The target is an MbcA/ParS/Xre antitoxin family protein from Kiloniella sp., possibly a single domain of it: MICVLFDKWGLTEQEGCEILGCTLGEYQVLKTGEDEGVEAKVKERITEVSRINKGLRLLFKDPKRGEAWVKKPNKAFEGRSAFEIMKSDLVRVRKYLEAELW

The starting design is an 83-residue minibinder: SLFRRAARRYVRFKTRRFIRFKFRQDPEEVDLEDLKHMLRVLLRLYVRRNMGEEIYREALSKLDGIVEKAYEEFKKGGYENEQ

Predicted starting complex, target first:
């Protein structure tokens, strides 16, 4: 489920692991739809990613524009993409998107 | 009637705020249909819940015109204040 989302965002499996802070082995478990043996901190990051995705679906009528936004350079992120920021600060990206919705 | 004005002002405020959000990313990606999409969702989440069905339907009936007007104001130079 999360892995399908990352594929739509144009991420490699390694990039997905970097966002989740998980091993490739944990990533393969997540691909099956299970979360047995996945650390709590990884599950928390999955929750943050899900909230980011919900924000994108609300902001972009065409989901492909929201998916493309993830790797697009952004002035609010000092010229980096949201993807670059998500590796270390998912909450920053979530709050950026939610500020425009509320 | 007071609530109807408040709901329409909410639509205008959120539209302008959303335009500034998109402008900071890429001015060429300010898209009228995205604006309408977001505002329809926000009307349902906030106006219908907090002000009721009648106020919601009134705001929804005026949404396109309000958003289009704000979009045209943006195209005339509404982003010049980003300096």
């Amino acid at each position: 489920m999360i892995c399908v989302l990352f594929d739509k965002w144009g991420l490699t499996e390694q990039e997905g692991c970097e966002i989740l802070g998980c091993t490739l082995g944990e990533y393969q478990v997540l691909k099956t739809g299970e979360d047995e043996g996945v650390e709590a901190k990884v599950k928390e990051r999955i929750t943050e990613v899900s909230r980011i995705n919900k924000g994108l679906r609300l902001l972009f009528k065409d989901p492909k524009r929201g998916e493309a936004w993830v790797k697009k350079p952004n002035k609010a992120f000092e010229g980096r993409s949201a993807f670059e920021i998500m590796k270390s600060d998912l909450v920053r990206v979530r709050k950026y998107l939610e500020a425009e919705l509320w | 009637s007071l609530f109807r004005r408040a709901a329409r002002r909410y639509v205008r405020f959120k539209t302008r705020r959303f335009i500034r959000f998109k402008f900071r990313q890429d001015p060429e990606e300010v898209d009228l249909e995205d604006l309408k999409h977001m505002l329809r969702v926000l009307l349902r989440l906030y106006v219908r819940r907090n002000m009721g069905e009648e106020i919601y339907r009134e705001a929804l009936s005026k949404l396109d015109g309000i958003v289009e007007k704000a979009y045209e104001e943006f195209k005339k130079g509404g982003y010049e204040n980003e300096q």

The target's site combines hydrophobic residues (Leu58, Leu59, Phe60, Tyr96, Leu101, Trp102) with basic ones (Lys61, Arg65, Lys72) and the acidic Glu100. The binder meets it with two helices and their connecting loop. Every structure and binding outcome here is computed, not measured. Each step makes substitutions in the baseline, the best binder so far, which changes only when a variant beats it.

What does F21Y/D34G/Y46W do to the starting design?

Prediction: Binding is greatly reduced, and no reliable pose emerges. In the baseline, binder Phe21 rests on target Leu59, Tyr96 and Glu100, binder Asp34 pairs with target Arg65, and binder Tyr46 lies against target Trp102. Glycine removes a charge and can loosen a helix, but the bulkier aromatics could also be responsible.

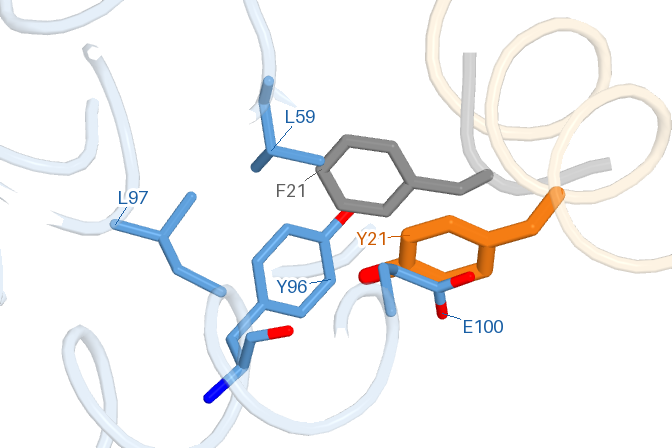
F21Y laid onto the earlier pose near target Leu59, Tyr96 and Glu100, with the old side chain gray, the new one orange and target residues blue. Each close-up shows one of several predicted models, with close polar atoms joined by dashes; only those that persist from model to model count as bonds in the text.

How does F18L/L43S fare?

Prediction: Affinity decreases in the model, with no dependable pose. Binder Phe18 had packed against target Leu59. Binder Leu43 had no consistent target contact, so serine may act indirectly, by weakening the second helix.

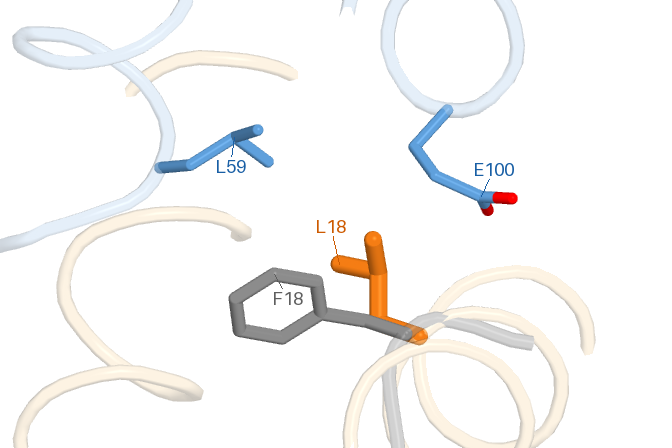
F18L beside target Leu59 and Glu100.

What about F18W/E33M?

Prediction: The variant is predicted to bind much worse and cannot be placed with confidence. Tryptophan may crowd target Leu59, while methionine cannot form the salt bridge between binder Glu33 and target Lys61.

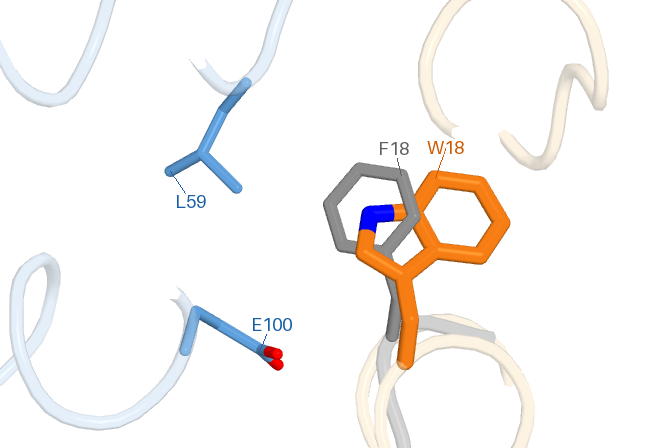
F18W beside target Leu59 and Glu100.

What happens with R17E/L45E?

Prediction: It underperforms in silico, and its pose is uncertain. Binder Arg17 had hydrogen-bonded to the backbone of target Ala99 and paired with Glu100, which glutamate would likely repel. The other substitution puts a charge where binder Leu45 touched the target's Trp102 ring.

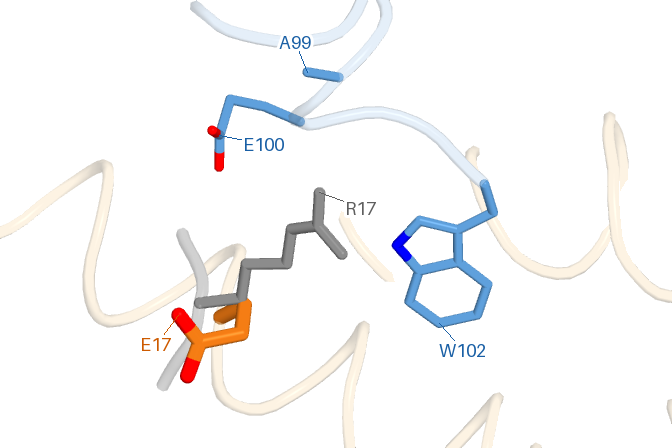
R17E near target Ala99, Glu100 and Trp102.

How does V41I/L45F/K69E compare?

Prediction: Affinity is predicted to increase, making this the new baseline. Binder Ile41 keeps valine's contact with target Leu58 and may fill the space better with its extra carbon. Binder Phe45 has no stable hold on target Trp102, and position 69 makes no consistent contact before or after. Binder Phe18 moves from target Leu59 to Glu100. These contacts leave the gain largely unexplained.

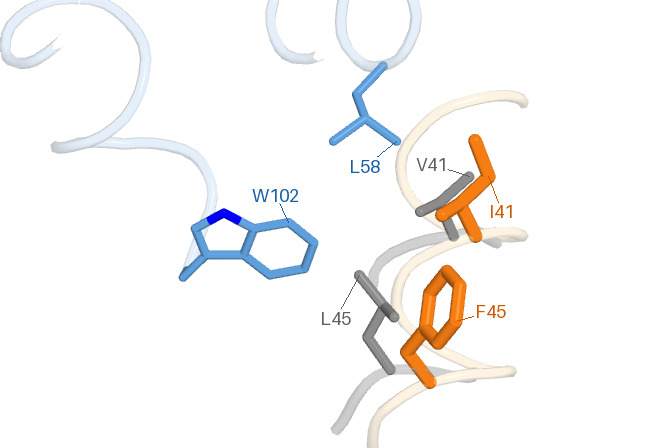
V41I and L45F with target Leu58 and Trp102.

What is the effect of Q25H/E33S?

Prediction: The pair is computed to be strongly unfavorable, leaving no trustworthy pose. Binder Gln25 had hydrogen-bonded to target Trp69 and Asn74, a geometry that a rigid histidine ring may not reproduce. Serine at binder position 33 also gives up the charge pairing with target Lys61.

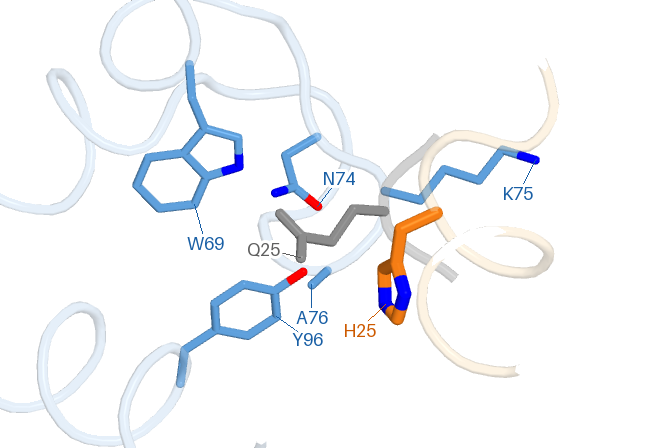
Q25H among target Trp69, Asn74 and Tyr96.

Where does D31N/M38A lead?

Prediction: Predicted binding is greatly improved, and both substitutions join the baseline. Binder Met38 had only grazed target Leu58 and Leu59, whereas Ala38 packs against Leu58. Binder Phe18, Phe21 and Ile41 gain contacts with target Leu58, Leu101 and Trp102, respectively, suggesting that the small side chain lets the helices settle closer. In the loop, binder Asn31 gives up a salt bridge to target Arg65. Neither substitution is tested alone, so the credit stays with the pair.

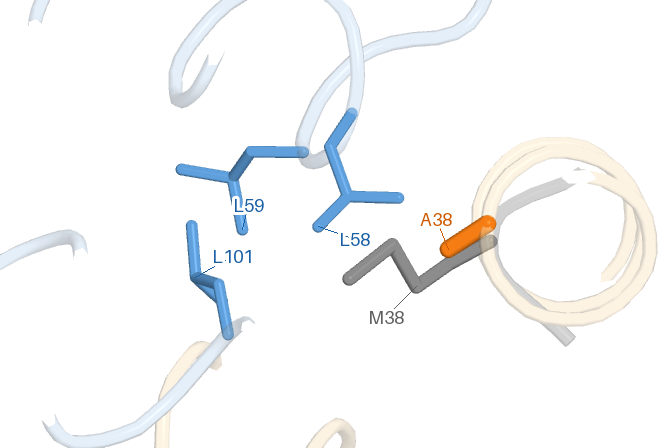
M38A with target Leu58, Leu59 and Leu101.

What comes of R24G/Y46W?

Prediction: Modelled affinity decreases sharply. Binder Arg24 had only brushed target Lys75. In a shifted pose, the Gly24 backbone hydrogen-bonds to target Lys75 and Tyr96, and binder Trp46 bonds to the Leu101 backbone while staying on Trp102. However, binder Phe21 loses its packing on target Leu59 and Tyr96, which may cost more than the new bonds supply.

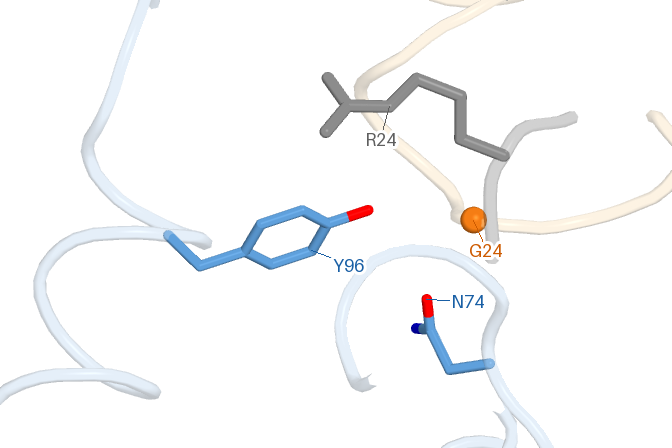
R24G near target Asn74 and Tyr96, with the old binder laid onto the new pose.

How does R24I/I41V perform?

Prediction: It underperforms by a wide margin in silico. Binder position 24 still only skims target Lys75. Binder Val41 keeps target Leu58 but no longer reaches Trp102, while binder Phe45 and Phe21 lose Trp102 and Leu101, respectively. Thinner hydrophobic packing is a plausible cause.

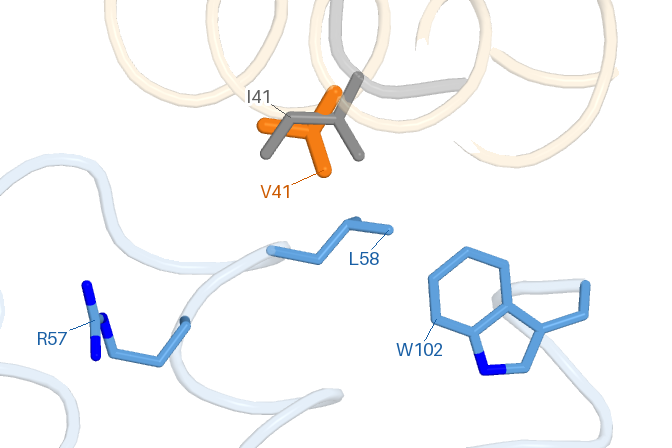
I41V with target Arg57, Leu58 and Trp102.

What does R24Q/D34V do?

Prediction: Computed binding is much reduced, and no convincing pose is found. Binder Arg24 had little target contact to lose, but Asp34 had both a hydrogen bond to the backbone of target Lys61 and a salt bridge to Arg65. Valine's side chain can make neither.

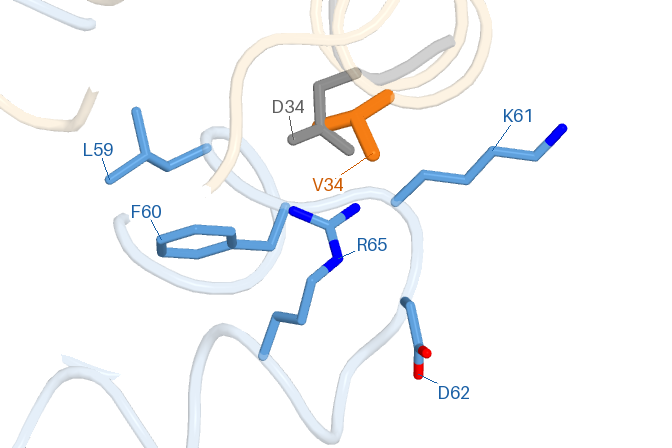
D34V laid onto the earlier pose near target Phe60, Lys61 and Arg65.

What about K22S/L42Q/Y46I?

Prediction: The trio is predicted to bind far worse. Serine loses binder Lys22's packing and backbone hydrogen bond at target Leu59, though it removes a positive charge near Arg65. Binder Gln42 trades target Leu58 for Leu101, and both it and Ile46 still touch Trp102. Binder Phe18 and Phe21 lose target Leu101, so a polar amide may be disturbing this hydrophobic cluster.

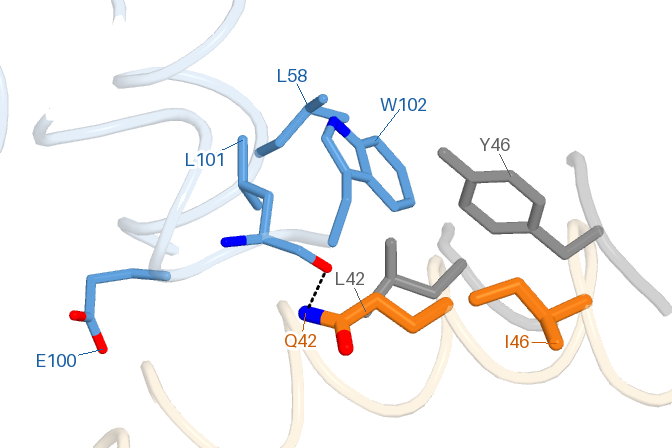
L42Q and Y46I with target Leu58, Leu101 and Trp102.

How does D34M/H37N turn out?

Prediction: Affinity decreases steeply in the model, and the pose is unreliable. Methionine removes binder Asp34's pairing with target Arg65. Binder His37 had hydrogen-bonded to the backbone of target Arg57 and leaned on Lys61, and the smaller asparagine may not manage both.

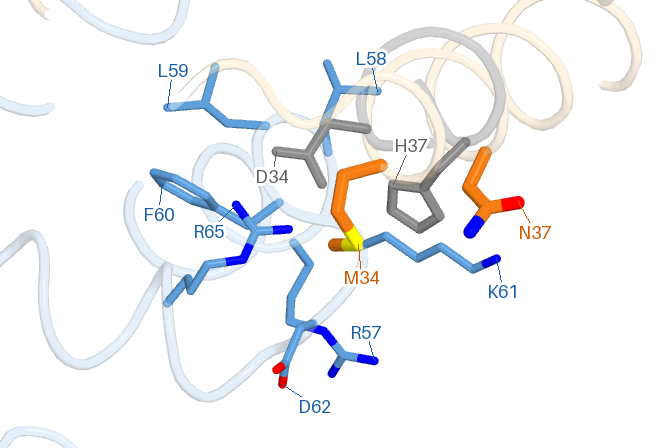
D34M and H37N laid onto the earlier pose near target Arg57, Lys61 and Arg65.

What happens with R24Q/E29K?

Prediction: The combination is computed to be highly unfavorable. Binder Glu29, in the loop, had salt bridges to target Arg65 and Lys72. Lysine makes no lasting contact, as expected for a positive charge facing two others. Binder Gln24 only grazes target Asn74 and Lys75.

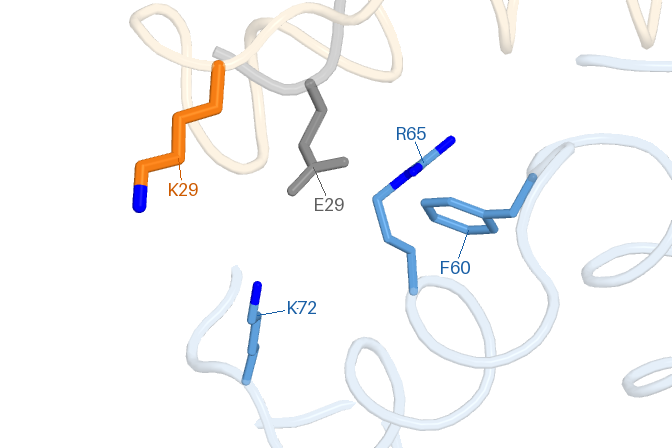
E29K near target Arg65 and Lys72.

What is the effect of K22R/R24H?

Prediction: Predicted binding is substantially reduced. Binder Arg22 keeps the hydrogen bond to the backbone of target Leu59 but not the packing, while His24 settles against target Lys75. Binder Phe18, Phe21 and Gln25 lose contacts with target Leu58, Leu101 and Tyr96, respectively, suggesting a less snug first helix.

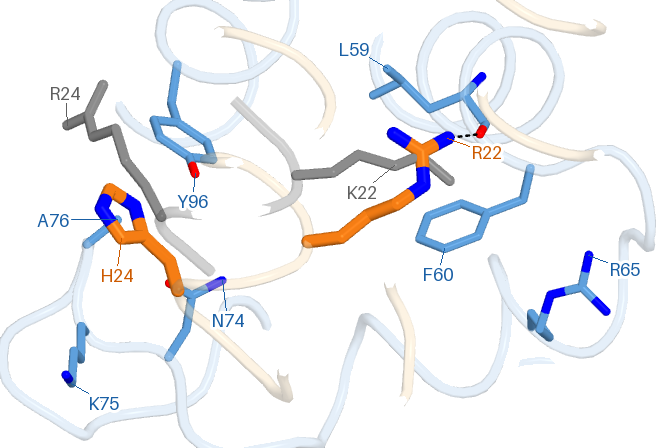
K22R and R24H with target Leu59, Arg65 and Lys75.

How does D34E/L42F fare?

Prediction: It is predicted to bind much worse, with no well-defined pose. Glutamate keeps binder Asp34's charge but may be too long for its bonds to target Lys61 and Arg65. Alternatively, phenylalanine may overfill the space where binder Leu42 meets target Leu58 and Trp102.

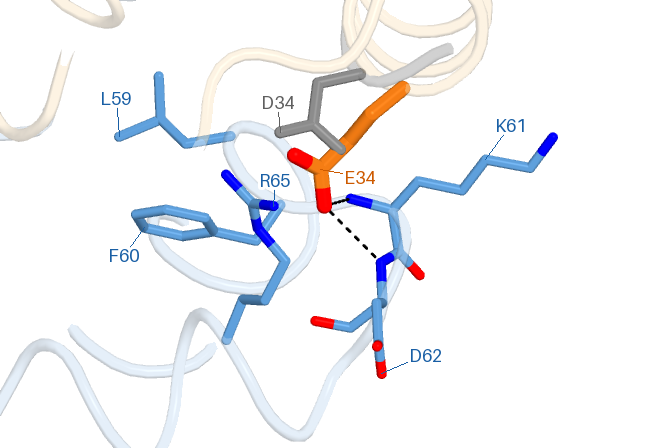
D34E near target Phe60, Lys61 and Arg65.

What does F18L/F23A do?

Prediction: It outperforms the baseline in silico and replaces it. Binder Phe18 had packed on target Leu58 and Leu101, whereas Leu18 only brushes Leu59, Glu100 and Leu101. Binder position 23 has no regular contact either way, and Asp34 gains packing on target Phe60. The contacts do not readily explain the gain. F18L fared worse alongside L43S, so its partner or the intervening changes probably matter.

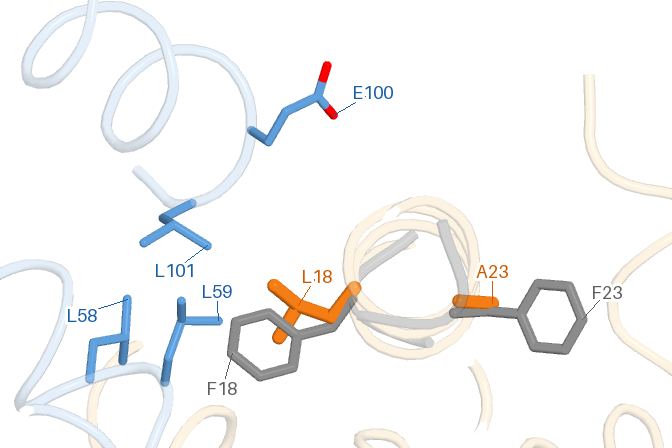
F18L with target Leu58, Leu59, Glu100 and Leu101.

The best design carries F18L/F23A/D31N/M38A/V41I/L45F/K69E, has a confidently modelled interface and is predicted to bind far better than the start: SLFRRAARRYVRFKTRRLIRFKARQDPEEVNLEDLKHALRILLRFYVRRNMGEEIYREALSKLDGIVEEAYEEFKKGGYENEQ

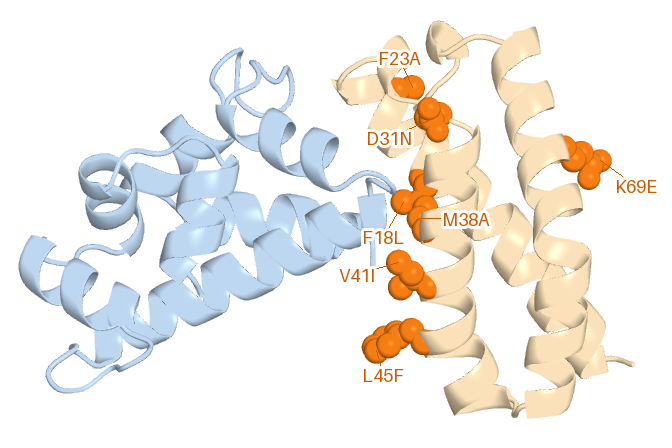
The final complex, with the target pale blue, the binder pale orange and side chains that differ from the start as orange spheres.

Although no substitution is tested alone, the predictions favor a close hydrophobic fit. Binder Phe21 covers target Leu59, Tyr96 and Leu101. A small Ala38 and aliphatic Ile41 and Leu42 meet target Leu58, while binder Leu42, Phe45 and Tyr46 gather on Trp102. Position 18 need not be aromatic.

Around this core, the predictions favor acidic binder residues at 29, 33 and 34, facing target Lys72, Lys61 and Arg65, and a basic Arg17 facing Glu100. Binder Lys14, Lys22 and His37 hydrogen-bond to the target's backbone, and Gln25 bonds to Trp69, Asn74 and Tyr96.

The predictions argue against reversing the charge at binder position 17 or 29, putting polar residues at 42 or 45, and using tryptophan at 18 or 46. Every variant replacing binder Asp34 loses its reliable pose, even with glutamate. Every variant replacing Arg24 is also predicted to bind much worse, though its slight target contact does not explain why.